# Redesigning a minibinder for an HTH arsR-type domain-containing protein

The target is an HTH arsR-type domain-containing protein: MSERADPADAAEPDDPTADPAGDPEADAVAVAVSRTHERTPGARELAAAAEVFALLSDPTRLHLLWLLTRGEADVSALTEACGAARPAVSQHLAKLRLGGLVQSRKDGRRVVYAMPDGHLKRLVVEAISRADHVVSGEPWHD

The starting minibinder is: PWYTFAEFLESEAARGSDEDDAEIEIELSGLSDDELRRIIRDAAEQGLPRARAFVERFYRRRRRAQ

Here is the predicted structure of the unmutated complex.
Amino acid sequence: MSERADPADAAEPDDPTADPAGDPEADAVAVAVSRTHERTPGARELAAAAEVFALLSDPTRLHLLWLLTRGEADVSALTEACGAARPAVSQHLAKLRLGGLVQSRKDGRRVVYAMPDGHLKRLVVEAISRADHVVSGEPWHD
Amino acid sequence: PWYTFAEFLESEAARGSDEDDAEIEIELSGLSDDELRRIIRDAAEQGLPRARAFVERFYRRRRRAQ
């Protein structure tokens, strides 16, 4: 009972009061940082974020997560859509479930997977959008 | 409701089906020793004894096979 959460983890960030004129991308980044209201992320937050990126670094897991940005799905639908072997899909989903990047529920005898929140959805979409721009210069095809 | 991995395993262990156990073991076979220990710890902390026992049994069997 000796310690409370450090207010700096929840404290208002340094205000990026400098208004970068005519640069909407810099504005968007500055606004995003300000909305978190954090000056410096704590060690636990950095470790949790790094764990997310480690899980995303596998192309098959990234593909599965992208499919789940489109809606919830069971193992059979994910397997068909990504083309990997079903045992491999099941194993990737177990890693994602353990890491908290997907959630599951039972629907009769089926297990349905979904993304747990909009933060992860936005992260996955942005990563693929950037990669698509770099690789082909074409929009991502649905 | 949406389940954590430990909660899902607890629900499946209560059913006691050999077919469900085989499917779960496929899932667990892709996890590292550290990841299996994480599930065991999570199940213990959440008071999920069936999930804990199932994963502990799998973990010990895998360790003996090494």

All structures and binding effects here are computed rather than measured, and may be mistaken.

## 1. F8M

Binder F8, in helix 1, rests against target R97 and V111. Does the F8M design gain or lose predicted affinity? Neither; it is about the same, and the starting design remains our baseline.

Methionine keeps target V111 and trades R97 for the strand residues S104, R105 and K106. Binder E23 gains a hydrogen bond to target S90, while binder E12 loses its salt bridge to K106, so gains and losses may cancel.

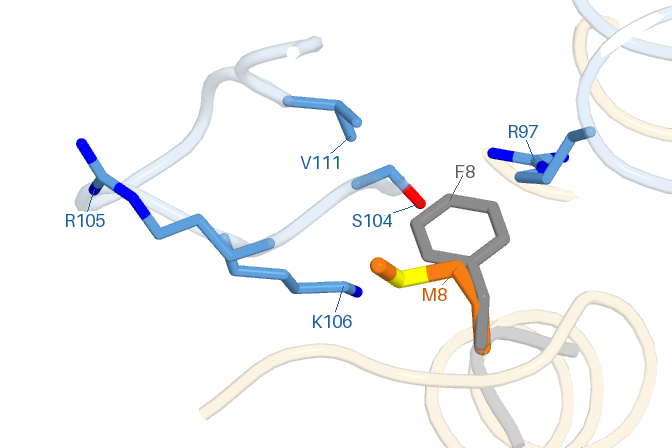
F8M beside target R97, S104, R105, K106 and V111, with the old side chain gray, the new one orange and target residues blue. Throughout, dashed lines are the polar contacts of just the one model drawn; the text goes by what most predictions agree on, which may be fewer bonds.

## 2. F8M and I39V

Now pair F8M with I39V, which shortens a helix 3 side chain touching target L98. Is predicted binding up, down or flat? Up, and both substitutions enter the baseline.

V39 still touches L98, M8 lies along the target strand, and binder S11 gains a hydrogen bond to target K106. Since F8M alone changes little, valine appears to make the difference here, though its own contact does not show why.

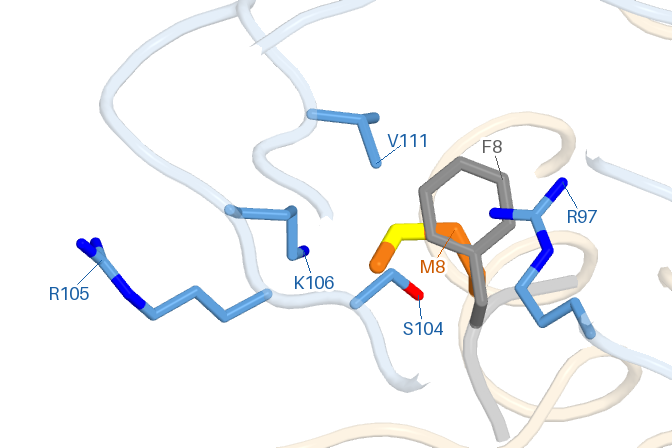
F8M among target R97, S104, R105, K106 and V111.

## 3. F5V and L31F

Binder F5, in helix 1, touches target A94 and R97; binder L31, in a loop, touches A94 and K95. How do F5V and L31F alter recognition of the target? Predicted recognition worsens, so neither is kept.

V5 meets target R97 and L98, while F31 adds L98 to leucine's partners. A ring at 31 may fit this helical surface awkwardly, but either substitution could be responsible.

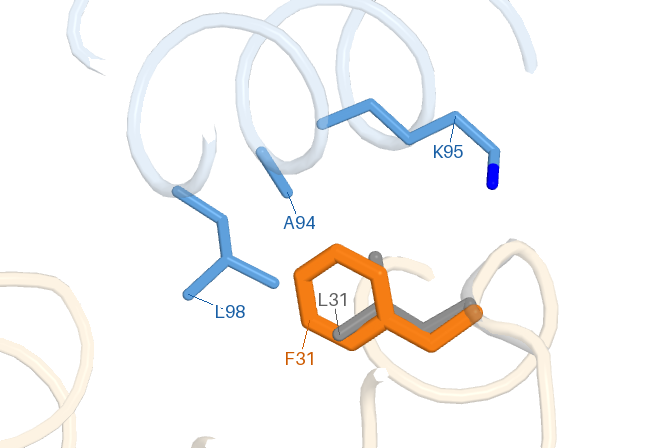
L31F beside target A94, K95 and L98.

## 4. R15V and R38E

Binder R15, in helix 1, sits near the like charges of target K106 and R109. Binder R38, in helix 3, touches target L98 and hydrogen-bonds to its backbone. Do R15V and R38E make a stronger binder than the baseline, or a weaker one? A far weaker one is predicted, and the baseline stands.

No reliable bound arrangement emerges. Glutamate's side chain cannot donate arginine's hydrogen bond, which may matter, but its effect cannot be separated from R15V.

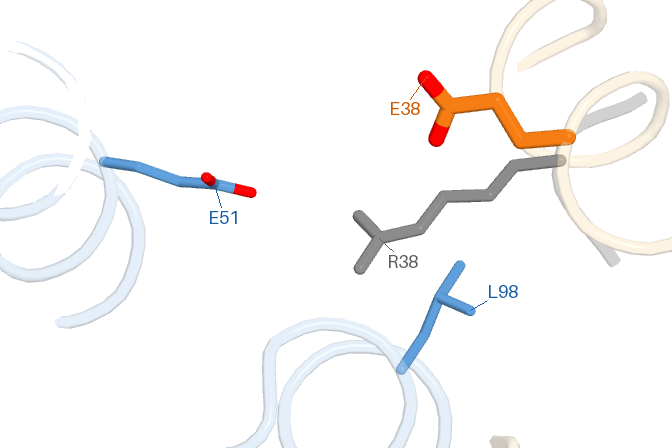
R38E laid onto the baseline's pose, near target E51 and L98.

## 5. M8F, E35D and R38V

Binder M8 lines the target strand. In helix 3, binder E35 and R38 both touch target L98, and E35 forms a salt bridge with target K95. What happens to affinity with M8F, E35D and R38V? Predicted affinity falls sharply, and none is kept.

F8 returns to target R97 and V111. The shorter D35 loses the salt bridge, and V38 only grazes L98, without the hydrogen bond. Helix 3 may need long polar side chains to reach its partners.

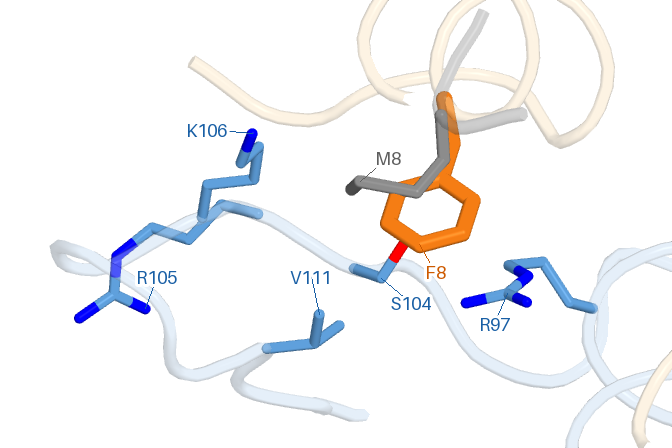
M8F beside target R97, S104, R105, K106 and V111.

## 6. W2H, S11Q and R38M

Binder W2, in the opening loop, covers target Q103, S104, R105 and A114. Binder S11 and R38 hydrogen-bond to target K106 and L98, respectively. Does a design with W2H, S11Q and R38M gain or lose affinity? It loses a great deal in the prediction and is set aside.

H2 reaches only Q103, albeit with a hydrogen bond; Q11 scarcely meets K106; and M38 touches L98 without bonding to its backbone. Any of these losses could contribute.

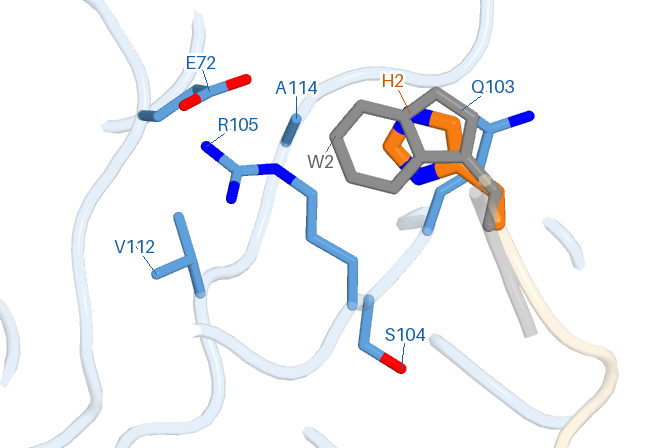
W2H near target Q103, S104, R105 and A114.

## 7. M8F and E27I

Binder E27, in helix 2, touches target S90 and A94 and pairs with the charge of R97, while binder M8 lies along the target strand. Up, down or flat: binding after M8F and E27I? Far down, as modelled, so the baseline stays.

I27 retains only target S90, and F8 only meets R97. Removing that arginine's polar partner is a plausible cause, although this pair does not isolate it.

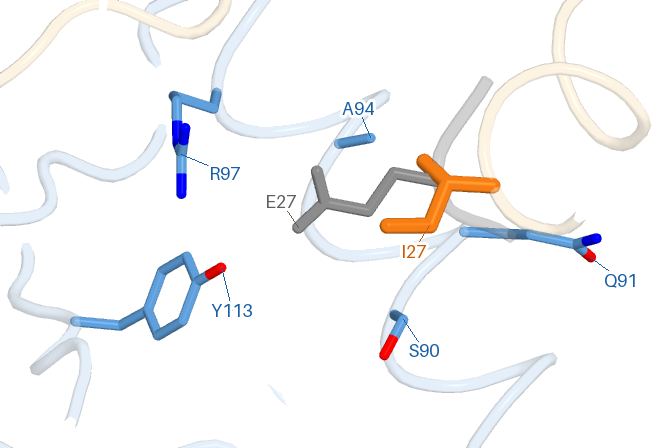
E27I near target S90, A94 and R97.

## 8. M8Y and I26V

M8Y puts a ring in place of the strand-facing methionine. I26V trims a helix 2 residue that touches target P87 and bonds through its backbone to target Q91. How does recognition change? It is predicted to worsen, and neither substitution stays.

V26 preserves both contacts. Y8 meets target R97 and V111 but leaves S104 through K106, and binder E27 loses its salt bridge to R97. The ring may disturb that pairing, though I26V could also contribute.

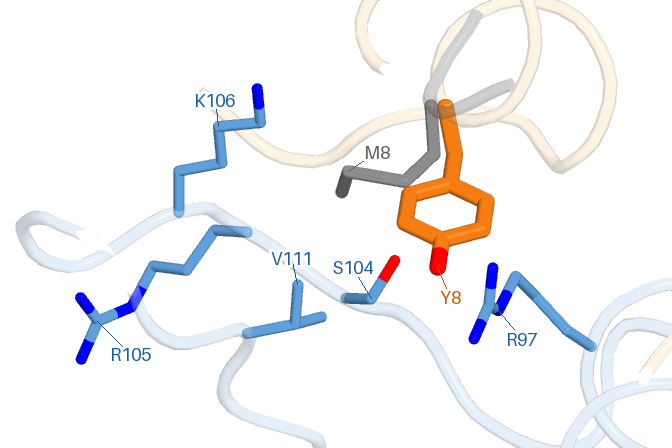
M8Y beside target R97, S104, R105, K106 and V111.

## 9. E19D, E23I and L31R

In binder helix 2, E19 has no lasting target contact and E23 hydrogen-bonds to target S90. Binder L31 leans on target A94 and K95. Is the design with E19D, E23I and L31R stronger or weaker? Far weaker, by prediction, so it is dropped.

Its placement is too uncertain to read contacts. Arginine near target K95 could be repelled, and isoleucine cannot replace the bond to S90; both explanations are tentative.

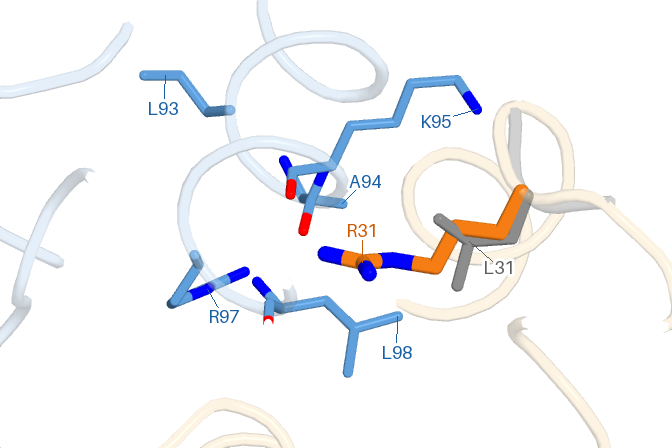
L31R laid onto the baseline's pose, near target A94, K95, R97 and L98.

## 10. E19W and V39M

E19W enlarges a binder residue without a regular partner, and V39M lengthens one touching target L98. What happens to affinity? Computed affinity drops steeply, leaving the baseline in place.

W19 finds no steady partner, and M39 still touches L98. Elsewhere, binder S11 and E23 lose their hydrogen bonds to the target. Added bulk might shift the helices, but the local contacts do not explain the drop.

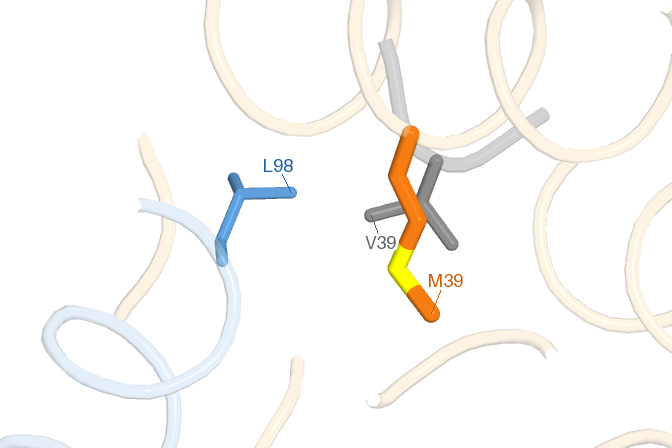
V39M beside target L98.

## 11. Y3I

Binder Y3, in the opening loop, touches target K106 and makes a backbone-to-backbone hydrogen bond with target S104. Does Y3I gain or lose affinity? Neither; predicted affinity is roughly unchanged, and the baseline keeps tyrosine.

Isoleucine preserves both interactions. A backbone bond needs no aromatic ring, which probably explains the tolerance.

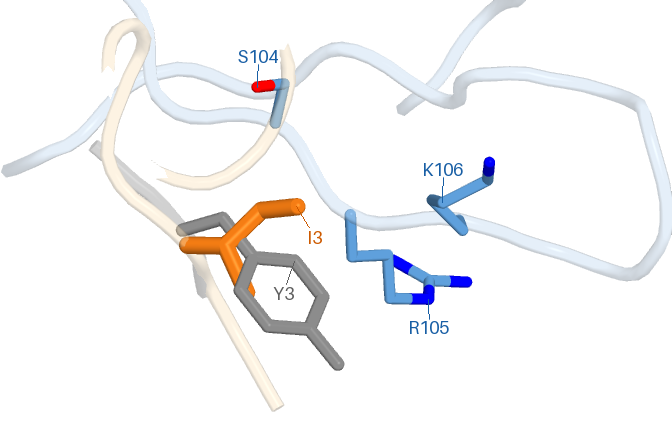
Y3I alongside target S104, R105 and K106.

## 12. E27L

E27L alone replaces the glutamate that touches target S90 and A94 and forms a salt bridge with R97. Is binding up, down or flat? Predicted binding is far down, and leucine is not kept.

The binder has no dependable placement. As with isoleucine in design 7, a hydrocarbon side chain offers target R97 no polar partner, the likely problem in both.

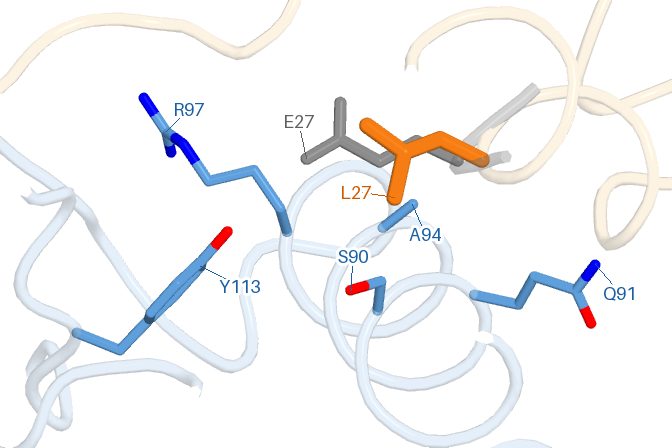
E27L laid onto the baseline's pose, near target S90, A94 and R97.

## 13. S11W

Binder S11, in helix 1, hydrogen-bonds to target K106. How does S11W alter recognition? Predicted recognition improves, and W11 joins the baseline.

Tryptophan lies against target K106 and the loop residue R109. Lysine and arginine have long carbon stems that a broad ring can cover, perhaps outweighing the lost hydrogen bond. Binder R15 also no longer sits near K106, which may ease repulsion.

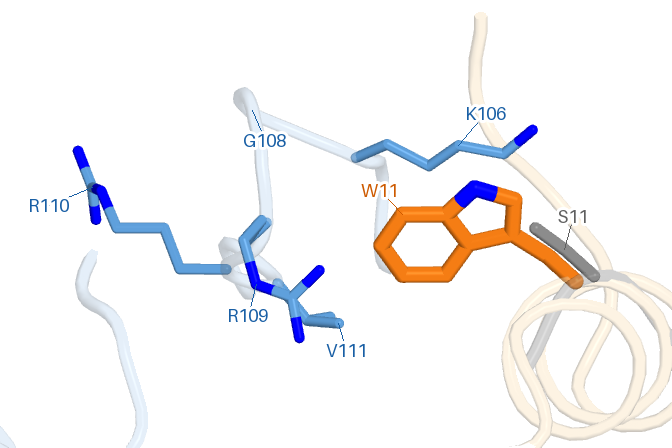
S11W near target K106, G108 and R109.

## 14. Y3M, F5P and E27Q

Binder Y3 meets target S104 and K106; binder F5 covers target A94, R97 and L98; and binder E27 touches A94 and pairs with R97. Do Y3M, F5P and E27Q give a stronger or weaker binder? A stronger one is predicted, and all three carry forward.

M3 keeps tyrosine's contacts, and P5 keeps R97 and L98. Q27 touches target S90 and A94 and hydrogen-bonds to R97, suggesting that a neutral polar partner suffices. Proline may suit the start of helix 1, but no single substitution can take the credit.

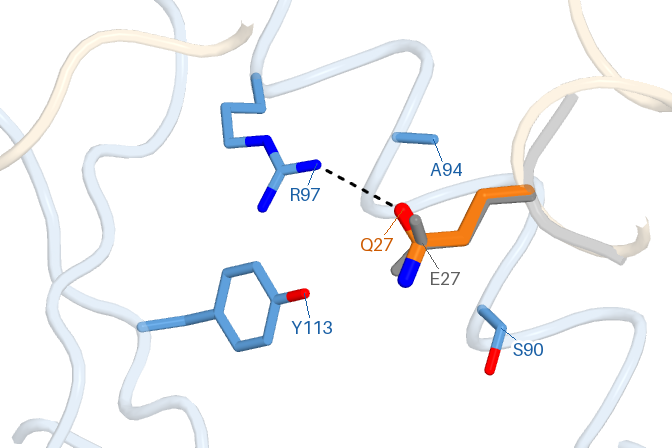
E27Q near target S90, A94, R97 and Y113.

## 15. E23F and I26M

On helix 2, binder E23 bonds to target S90 and binder I26 touches target P87. What happens to affinity with E23F and I26M? Modelled affinity falls, so the baseline holds.

F23 reaches target V75, and M26 touches P87 and S90. These new contacts may not repay the lost hydrogen bond, especially as binder P5 leaves target L98 and binder Q27 leaves S90.

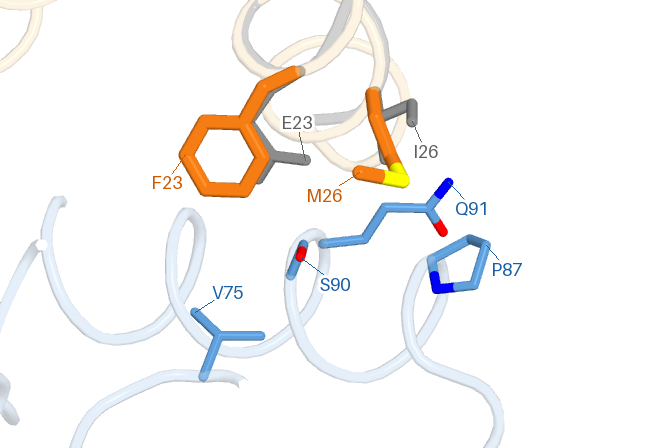
I26M and E23F near target V75, P87, S90 and Q91.

## 16. W2R

Binder W2 spans target Q103, S104, R105 and A114. Does W2R gain or lose affinity? It is predicted to lose heavily, and tryptophan stays.

Arginine touches only Q103, and neighbouring binder M3 loses both its backbone bond to target S104 and its contact with K106. Histidine also reaches only Q103 in design 6, so the large ring probably holds this loop against the target's strands.

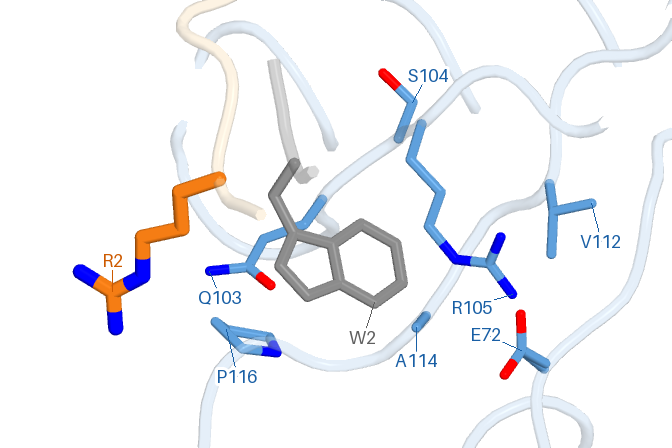
W2R near target Q103, S104, R105 and A114.

## 17. P5F, M8Y and R38E

Binder P5 touches target R97 and L98, binder M8 meets target R97, S104, R105 and V111, and binder R38 bonds to the L98 backbone. Up, down or flat after P5F, M8Y and R38E? Predicted binding is down, and none carries forward.

F5 adds target A94, but Y8 gives up S104 and R105, and E38 touches L98 without the hydrogen bond. The losses plausibly outweigh the gain, though their shares are unknown.

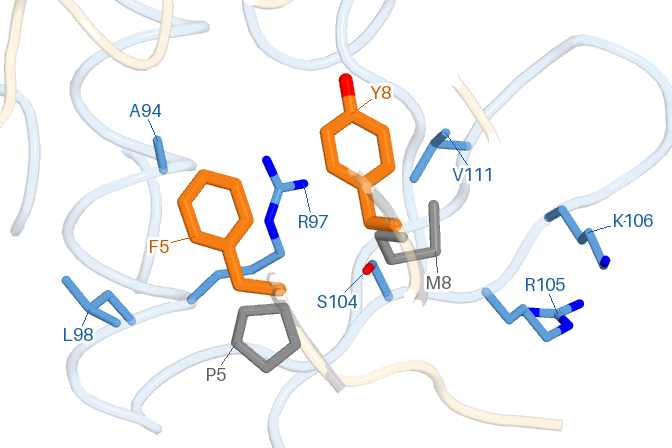
M8Y and P5F among target A94, R97, L98, S104, R105 and V111.

## 18. L31K

Binder L31, between helices 2 and 3, now rests on target K95 and L98. How does L31K alter recognition? Predicted recognition worsens greatly, so leucine remains.

No trustworthy bound structure results, as with the design carrying arginine here. A positive charge probably suits neither the hydrophobic L98 nor the positive K95.

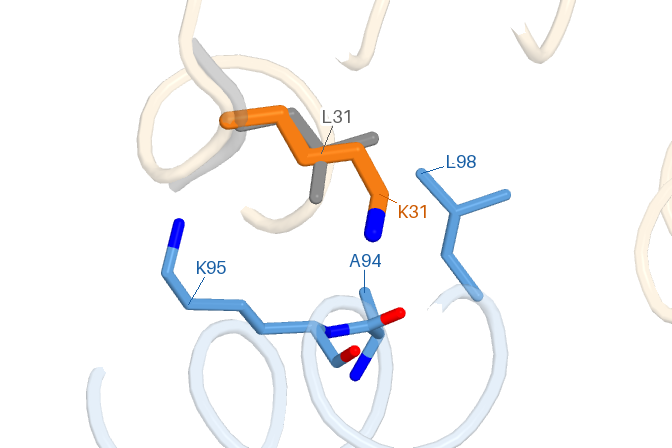
L31K laid onto the baseline's pose, near target A94, K95 and L98.

## 19. W11D

Binder W11 lies against target K106 and R109. Is the W11D design stronger or weaker than the baseline? Weaker, as computed, and it is not kept.

Aspartate forms a salt bridge with K106 but gives up R109, and binder R15 again approaches the like charge of K106. Covering these side chains appears more useful than pairing with one charge.

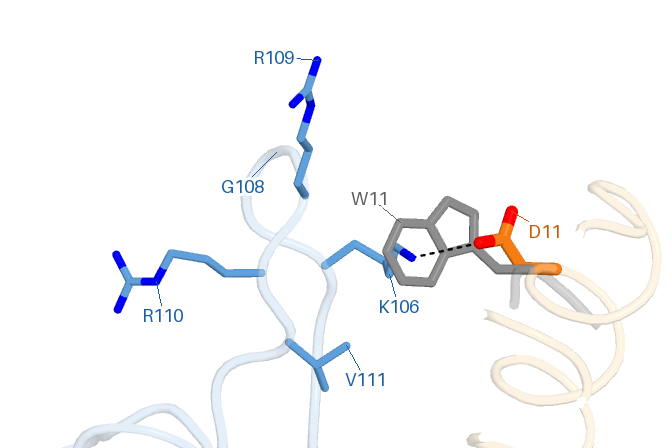
W11D near target K106, G108 and R109.

## What this target wants from a binder

Design 14 is the best overall, with predicted binding far better than the start. It carries Y3M, F5P, F8M, S11W, E27Q and I39V.

Its sequence is: PWMTPAEMLEWEAARGSDEDDAEIEIQLSGLSDDELRRVIRDAAEQGLPRARAFVERFYRRRRRAQ

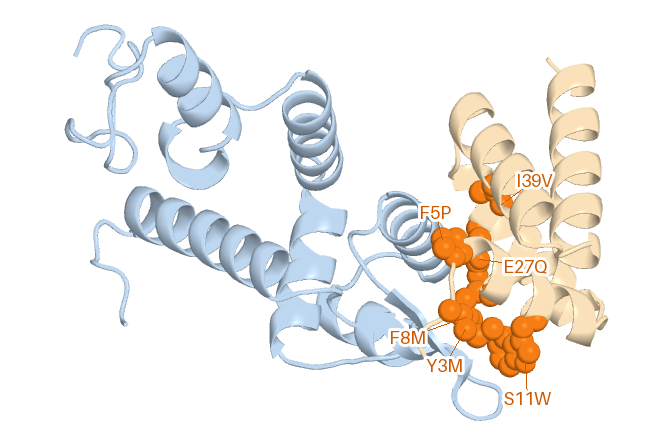
The final complex, with the target pale blue, the binder pale orange and side chains that differ from the start as orange spheres.

Along the target's strands and adjoining loop, the predictions favor tryptophan at binder positions 2 and 11, each supported by single substitutions. Position 3 bonds through its backbone to target S104 and accepts tyrosine, isoleucine or methionine. Proline at 5 and flexible methionine at 8 fit well, though their benefit appears only in combinations.

Along the target's helix, the predictions favor a polar partner for target R97 at binder position 27, either glutamine or glutamate, with leucine at 31 and compact valine at 39 beside target L98. Combined substitutions suggest, less firmly, keeping binder E23 for target S90, E35 for target K95 and R38 for the target L98 backbone.

They disfavor arginine at binder position 2, aliphatic side chains at 27, positive charge at 31 and trading the ring at 11 for aspartate. Although this site is rich in lysine and arginine, the predictions favor broad packing and well-placed hydrogen bonds over simply adding negative charge.